Tuning a nanobody against a DUF5105 protein

On a DUF5105 domain-containing protein from Sebaldella, helices, loops and a short stretch of strand form a surface where hydrophobic side chains lie among charged and polar ones. Our binder, a 113-residue nanobody, covers this surface with its three binding loops (CDR1, CDR2 and CDR3) and part of its framework.

Target: MKKLLIFLTMFFLVMSCGKPSSQKAFENRMSDIKSADQIKAKELINSSDSPAVQKFENFYMNFFKKIEYKVLSAEEKGNESVLQVEIKAPNVLEPFIDIFKEGLSLAFSGATEEDMDKFFNDSMNNILESKDLNYMTGTVPVYMVKTDGDWEIDTEKSTDLFVYLTGGLSTFAQQ

Starting binder: QVQLQESGGGLVQPGGSLRLSCAASGTILENAPMGWYRQAPGKERELVASIYRRGVTSYAESVEGRFTISRDNVKNTLYLQMNSLKPEDTAMYYCRDIIGDSWGQGTQVTVSS

The predicted pose of the binder on its target:
Amino acid sequence: MKKLLIFLTMFFLVMSCGKPSSQKAFENRMSDIKSADQIKAKELINSSDSPAVQKFENFYMNFFKKIEYKVLSAEEKGNESVLQVEIKAPNVLEPFIDIFKEGLSLAFSGATEEDMDKFFNDSMNNILESKDLNYMTGTVPVYMVKTDGDWEIDTEKSTDLFVYLTGGLSTFAQQ
Amino acid sequence: QVQLQESGGGLVQPGGSLRLSCAASGTILENAPMGWYRQAPGKERELVASIYRRGVTSYAESVEGRFTISRDNVKNTLYLQMNSLKPEDTAMYYCRDIIGDSWGQGTQVTVSS
């Protein structure tokens, strides 16, 4: 009995050491992002309860569900790690630019606030269902840093990852 | 003033290849979001491929694996390599500076047996 328990414990430890802890932390973060929980999605995309952000919550929940990824490698060294991650995400930059431009045209034509709300809500809901939706696919470095025993994404170094996580929108934030 | 000039269109048989070029002046294409669009007769203009900073690319599913967008930062030129062309790829092709909303005049691609 005691020898069998020790053997099973050693076997389990070997199997649970199959992934670097930085890779597990990244995968857990991505699982949180991809969950359909509206509360978690709200926490991930902002800390504000503004009405404008709440209108985008359904879009981001559905957008994140469409992200696919695979960690190809992980190279841990001390409190730093670099993952190579293959990632695929919808391209929403061009649709958002076009929606914004059409919205300005409607506003200049005297559209009411109610007309504008309906326009943006309908337009946002249709992006991800379009037959012509473009996807971005690539392999990017993801930089992880260990702080106080916890691995986190180094968001300042991992800028290529956030191009995919924002569907292209982070190209505005680089200015 | 941004100016975009496409070239490289033509008549090609199904299964053939073409390389479109878009020469830019008045802007630097490096890191700018750029796209190739097409408009077939009787259809609306659609995004075919786009390229973002650090070489991130995006494709319509209808051209994925057949078309490749690229740019040459030294020549300030955007490219679209089109392989395994099909009759449904027949269209006028345009390049666009997506943020600046500048368009080229277009180049015709005709895929016909």

Structures and outcomes alike come from computation, not from an assay. Each round mutates the running best binder, and numbering is sequential along each chain rather than by an antibody scheme.

1. Q: What happens to target engagement with aspartate in place of Ile28 in CDR1 and glycine in place of Arg53 in CDR2?

A: It probably strengthens, and both mutations carry forward. Position 28 has no steady target contact either way. Arg53 packs and hydrogen-bonds with target Gln174, whereas glycine only grazes the target, but binder Pro33 and Tyr52 gain packing. Removing bulk may let them settle, though neither mutation is tested alone.

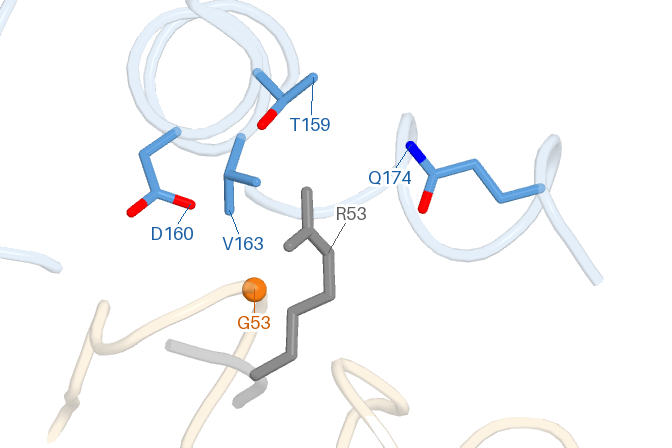
Glycine (orange) in place of Arg53 (gray), with target Asp160, Val163 and Gln174 in blue. Dashes in these pictures mark polar contacts in a single prediction; the text goes by what most predictions agree on, which may be fewer bonds.

2. Q: Can I order histidine in place of Tyr52 in CDR2 without worrying about losing binding?

A: Yes, binding is predicted to improve, and this becomes the running best. Tyrosine packs broadly and hydrogen-bonds to target Asn91. The smaller histidine rests against target Leu93 and Thr171 and hydrogen-bonds to Glu94. The binder also shifts, so the gain may reflect its overall fit.

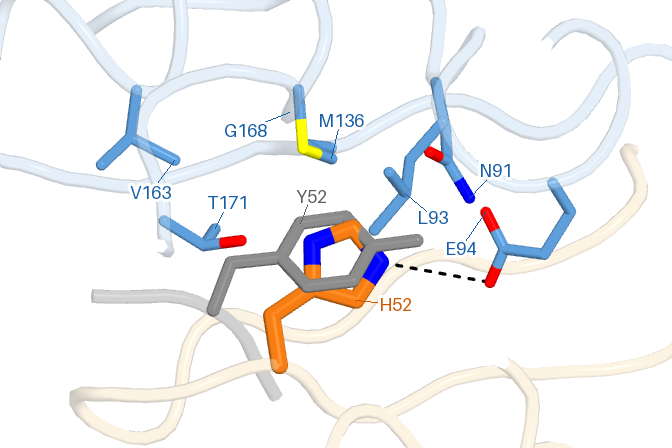
Histidine in place of Tyr52, with target Asn91, Leu93, Glu94 and Thr171.

3. Q: Does the variant with serine in place of Gly55 in CDR2 lose affinity?

A: No, predicted affinity rises greatly, and serine is kept. Glycine has no steady contact, while serine hydrogen-bonds to target Asp160 through both backbone and side chain. The binder shifts again, and its Tyr37 gains a hydrogen bond to target Glu94. Amide and hydroxyl donors suit a carboxylate and plausibly anchor the loop.

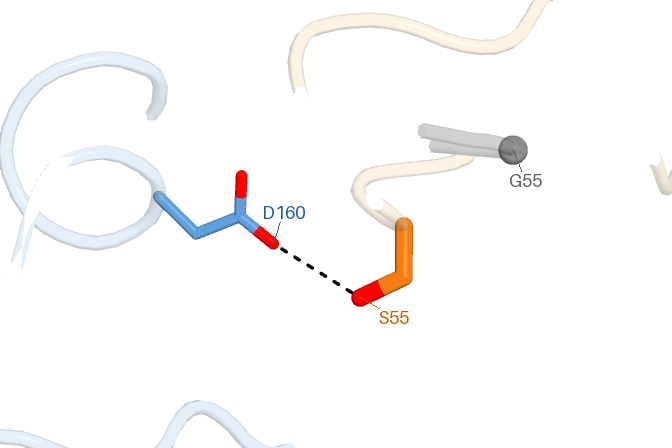
Serine in place of Gly55, with target Asp160.

4. Q: Claim: isoleucine in place of Val56 in CDR2 beats the running best. Agree or disagree?

A: Disagree; modelled binding is far worse. Both side chains lie against target Met136, Asp160, Val163 and Tyr164, but binder Arg54 and Ser55 lose their hydrogen bonds to Asp160. The extra carbon may push the loop out of position.

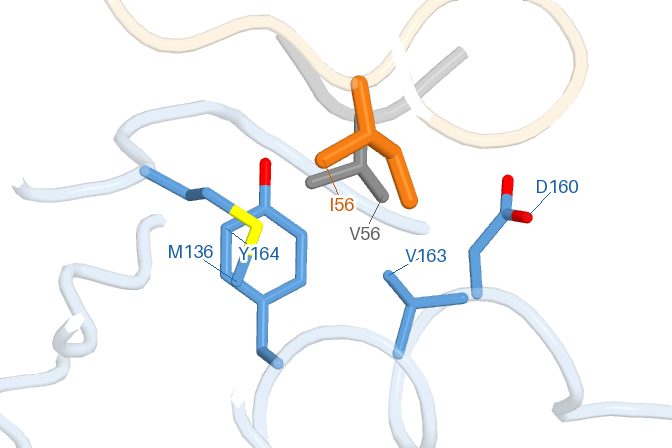
Isoleucine in place of Val56, with target Met136, Asp160, Val163 and Tyr164.

5. Q: Does leucine in place of Ser50 in CDR2 leave binding intact?

A: No, it severely impairs predicted binding. Either residue only brushes target Asn91, which explains little. The harm may be indirect, since binder Ser58 loses its hydrogen bond to the backbone of target Tyr135.

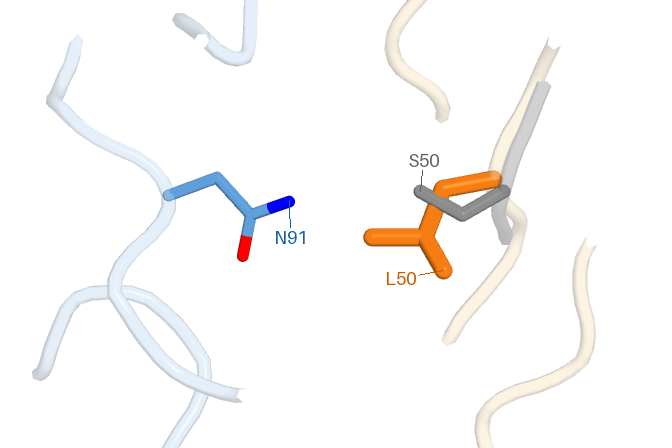
Leucine in place of Ser50, with target Asn91.

6. Q: What does serine in place of Arg54 in CDR2 do to engagement?

A: Probably little, so the running best stays. The backbone hydrogen bond to target Asp160 survives, and serine adds one from its side chain without evident benefit. Arginine's charge appears dispensable.

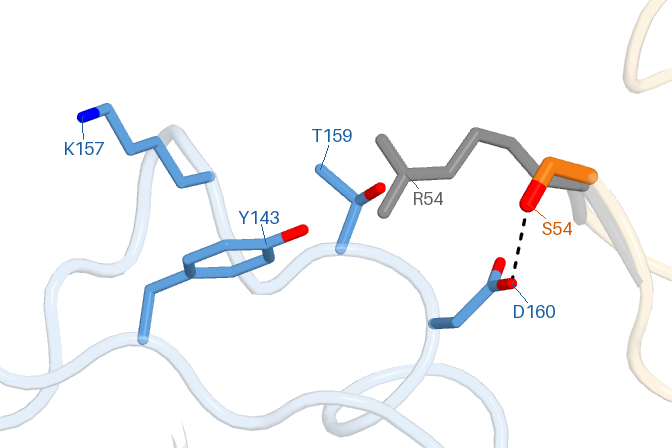
Serine in place of Arg54, with target Lys157, Thr159 and Asp160.

7. Q: Can I safely order tyrosine in place of Gly53 with histidine in place of Thr57, both in CDR2?

A: No, binding is expected to drop sharply. Position 57 stays at the fringe of the interface. Tyrosine reaches target Val163, but binder Arg54 and Ser55 lose their backbone bonds to target Asp160. Crowding at 53 is plausible, though not isolated here.

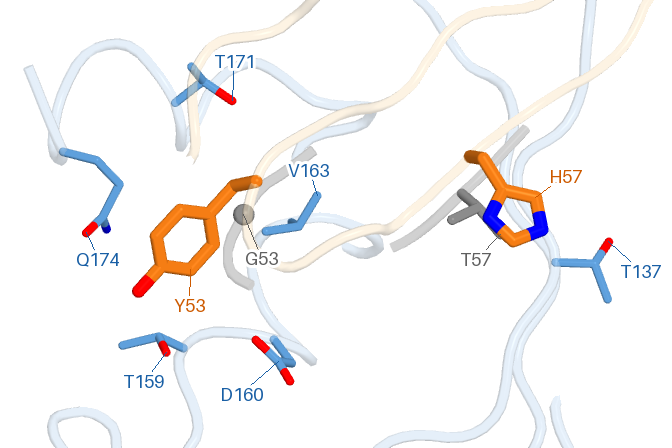
Tyrosine in place of Gly53 and histidine in place of Thr57, with target Thr137, Asp160 and Val163.

8. Q: Is affinity lost with histidine in place of Asn31 in CDR1 and tyrosine in place of Val56?

A: Yes, computed affinity falls steeply. Position 31 hardly meets the target in either form. Tyr56 hydrogen-bonds to target Asp160 and reaches Thr171, but gives up valine's contact with Met136. The ring may be too large, although either mutation could contribute.

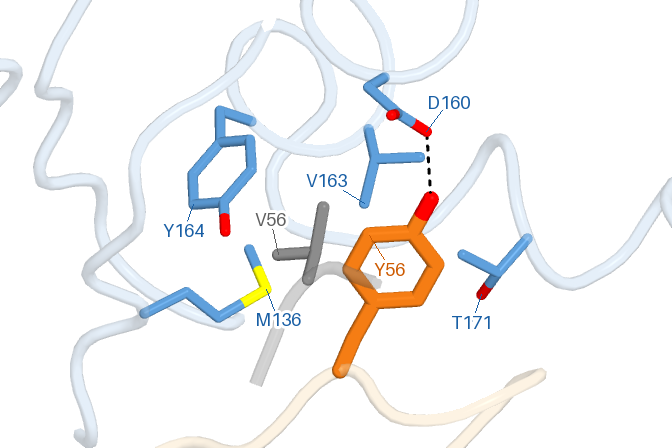
Tyrosine in place of Val56, with target Met136, Asp160 and Thr171.

9. Q: Claim: threonine in place of Ser58 in CDR2, with tyrosine in place of Arg96 in CDR3, improves on the running best. Agree or disagree?

A: Disagree; it is predicted to bind worse. Threonine trades serine's hydrogen bonds to target Asn134 and the Tyr135 backbone for one to Asn91. Uncharged tyrosine cannot keep arginine's salt bridge to target Glu94. Either loss could matter.

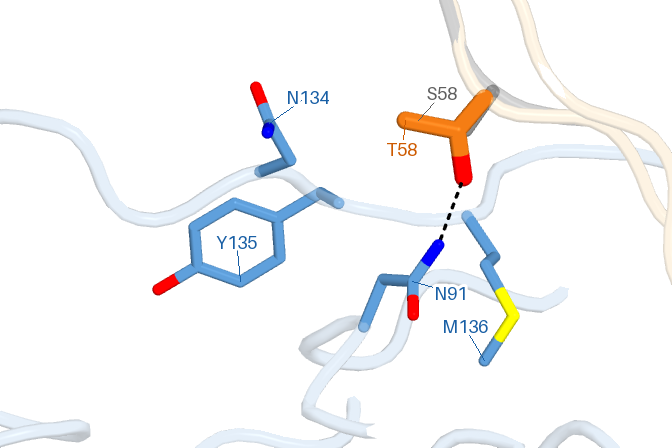
Threonine in place of Ser58, with target Asn91, Asn134 and Tyr135.

10. Q: Does valine in place of Ile99 in CDR3 leave binding intact?

A: Yes, predicted binding is essentially untouched, and the running best keeps isoleucine. Valine still meets target Phe172 and exchanges Thr171 for Leu93, apparently an even trade in packing.

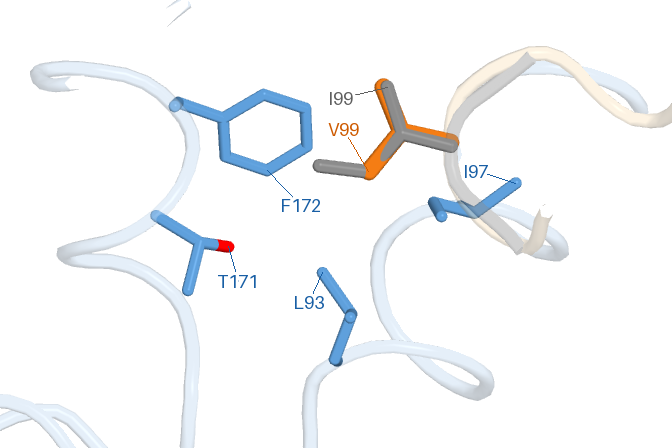
Valine in place of Ile99, with target Leu93, Thr171 and Phe172.

11. Q: How does engagement respond to glycine in place of Val56?

A: It probably becomes much weaker. Glycine makes a backbone hydrogen bond to target Tyr164, but valine's packing vanishes, as do the bonds from binder Arg54 and Ser55 to target Asp160. Valine seems both to cover a hydrophobic patch and to support the loop.

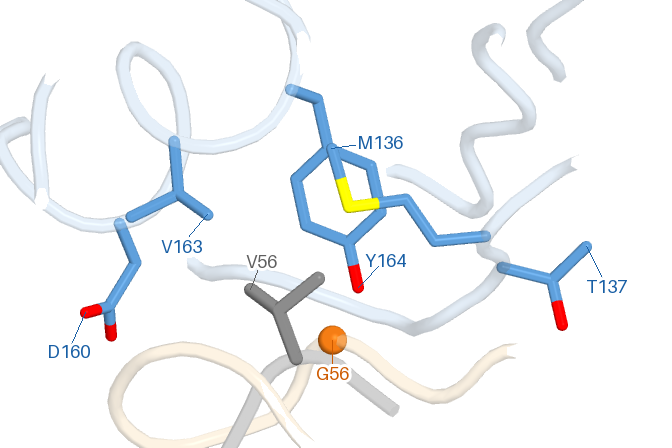
Glycine in place of Val56, with target Met136, Asp160, Val163 and Tyr164.

12. Q: Can I order leucine in place of Gly53 without risking binding?

A: No, predicted binding drops. Leucine presses against target Val163 and Gln174, where glycine offers little, yet binder Arg54 loses its backbone bond to target Asp160 and binder Tyr37 releases target Glu94. The added bulk appears to displace more useful contacts.

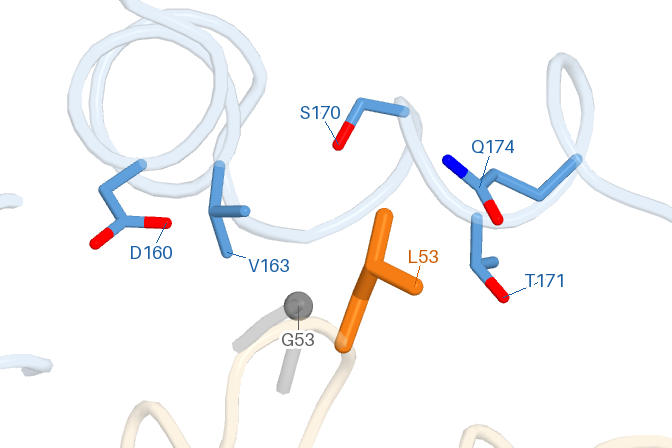
Leucine in place of Gly53, with target Asp160, Val163 and Gln174.

13. Q: Does the variant with tyrosine in place of Arg54 lose affinity?

A: Yes, modelled affinity falls. Tyrosine keeps the backbone bond to target Asp160 and adds packing there, while binder Ile99 loses touch with target Thr171. The local contacts do not explain the decline.

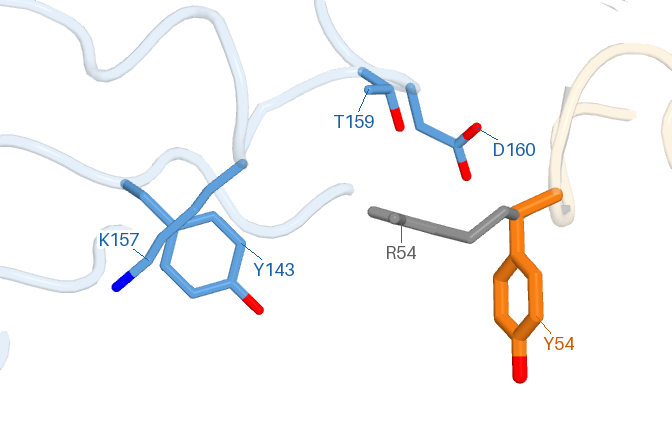
Tyrosine in place of Arg54, with target Tyr143, Lys157 and Asp160.

14. Q: Claim: asparagine in place of Asp101 in CDR3 makes a better binder. Agree or disagree?

A: Disagree; the prediction is about equal, so aspartate stays. The neutral amide gives up a salt bridge and only skims target Lys101, suggesting that this charge pair contributes little.

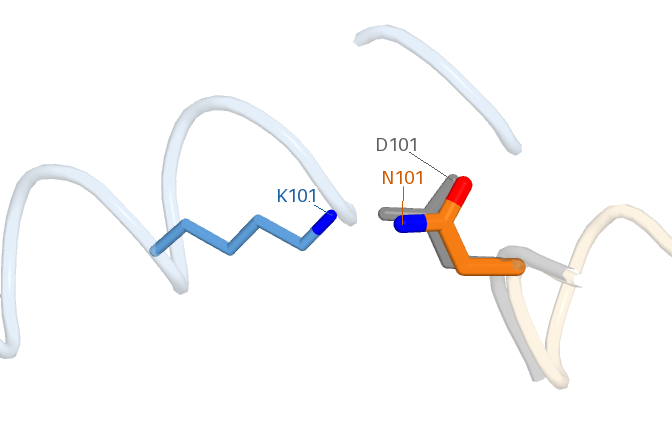
Asparagine in place of binder Asp101, with target Lys101.

15. Q: Is binding left intact by tryptophan in place of Gly53 and asparagine in place of Ser55?

A: No, computed binding suffers. Tryptophan gains packing against target Thr171 and Phe172, but asparagine keeps none of serine's bonds to target Asp160. A new salt bridge from binder Arg54 to that aspartate apparently cannot compensate. The two mutations' effects cannot be separated.

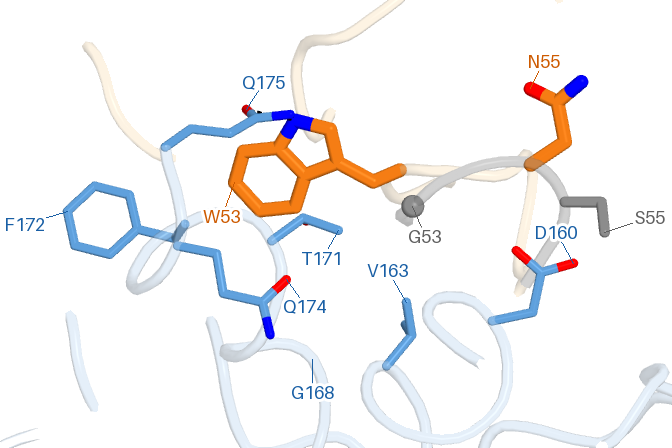
Tryptophan in place of Gly53 and asparagine in place of Ser55, with target Asp160, Thr171 and Phe172.

16. Q: What follows for engagement from arginine in place of Gly53 and isoleucine in place of Val56?

A: A large loss is predicted. Arginine hydrogen-bonds to the backbone of target Thr159, but position 56 leaves target Met136, and binder Arg54 and Ser55 lose their backbone bonds to target Asp160. Isoleucine alone is very costly in round 4, and arginine does not rescue it.

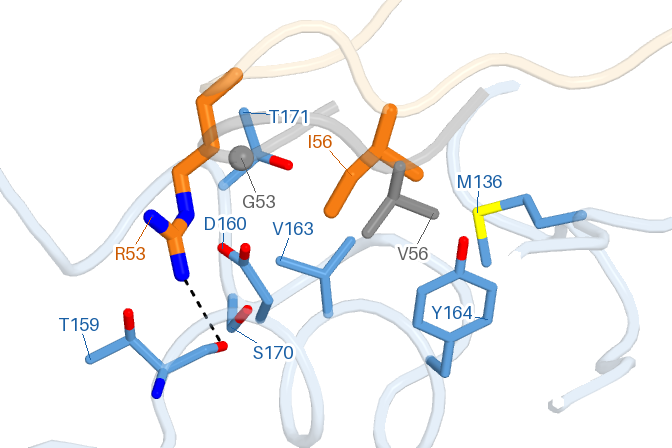
Arginine in place of Gly53 and isoleucine in place of Val56, with target Met136, Thr159 and Asp160.

17. Q: Can I order phenylalanine in place of His52 with arginine in place of Gly53 and keep binding?

A: No, binding is expected to fall a long way. Phenylalanine keeps histidine's contacts with target Leu93 and Met136 and spreads further, while arginine meets target Val163. Binder Arg54 and Ser55 again lose their backbone bonds to target Asp160, perhaps through crowding by either mutation.

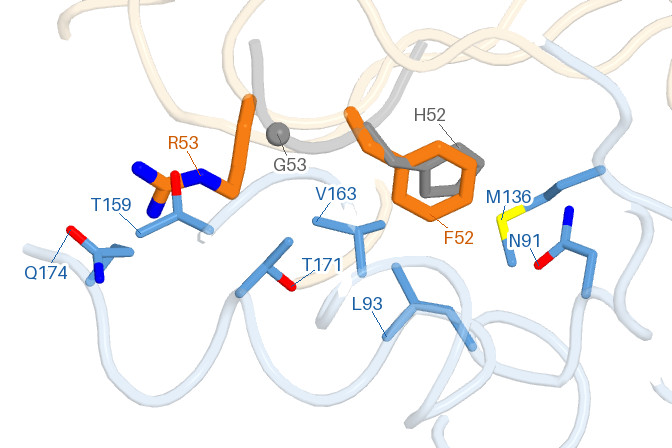
Phenylalanine in place of His52 and arginine in place of Gly53, with target Leu93, Met136 and Val163.

The overall best is the round 3 design, carrying Asp28, His52, Gly53 and Ser55. It is predicted to bind far better than the start, with a confidently modelled interface.

Final binder: QVQLQESGGGLVQPGGSLRLSCAASGTDLENAPMGWYRQAPGKERELVASIHGRSVTSYAESVEGRFTISRDNVKNTLYLQMNSLKPEDTAMYYCRDIIGDSWGQGTQVTVSS

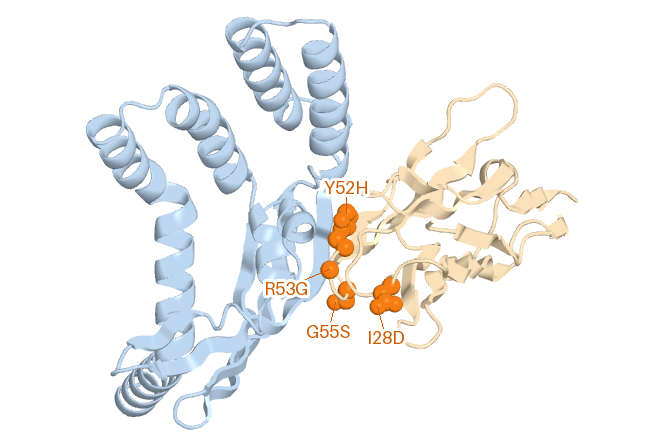
The final complex, with the target pale blue, the binder pale orange and side chains that differ from the start as orange spheres.

The predictions favor a compact CDR2 that hydrogen-bonds to target Asp160 through binder Ser55 and the backbone of position 54. Around them, they prefer glycine at 53, histidine at 52 against target Leu93 and Met136, and valine at 56 against target Met136, Val163 and Tyr164. Elsewhere, binder Ser58 bonds to the target strand, binder Tyr37 and Arg96 hold target Glu94, and isoleucine or valine at 99 covers target Phe172. The binder's charges at 54 and 101 look optional.

The predictions argue against bulk at 53, leucine at 50, tyrosine at 54, changing the size of residue 56, and pairing threonine at 58 with tyrosine at 96. Above all, they disfavor extra packing that costs the loop its hydrogen bonds to target Asp160.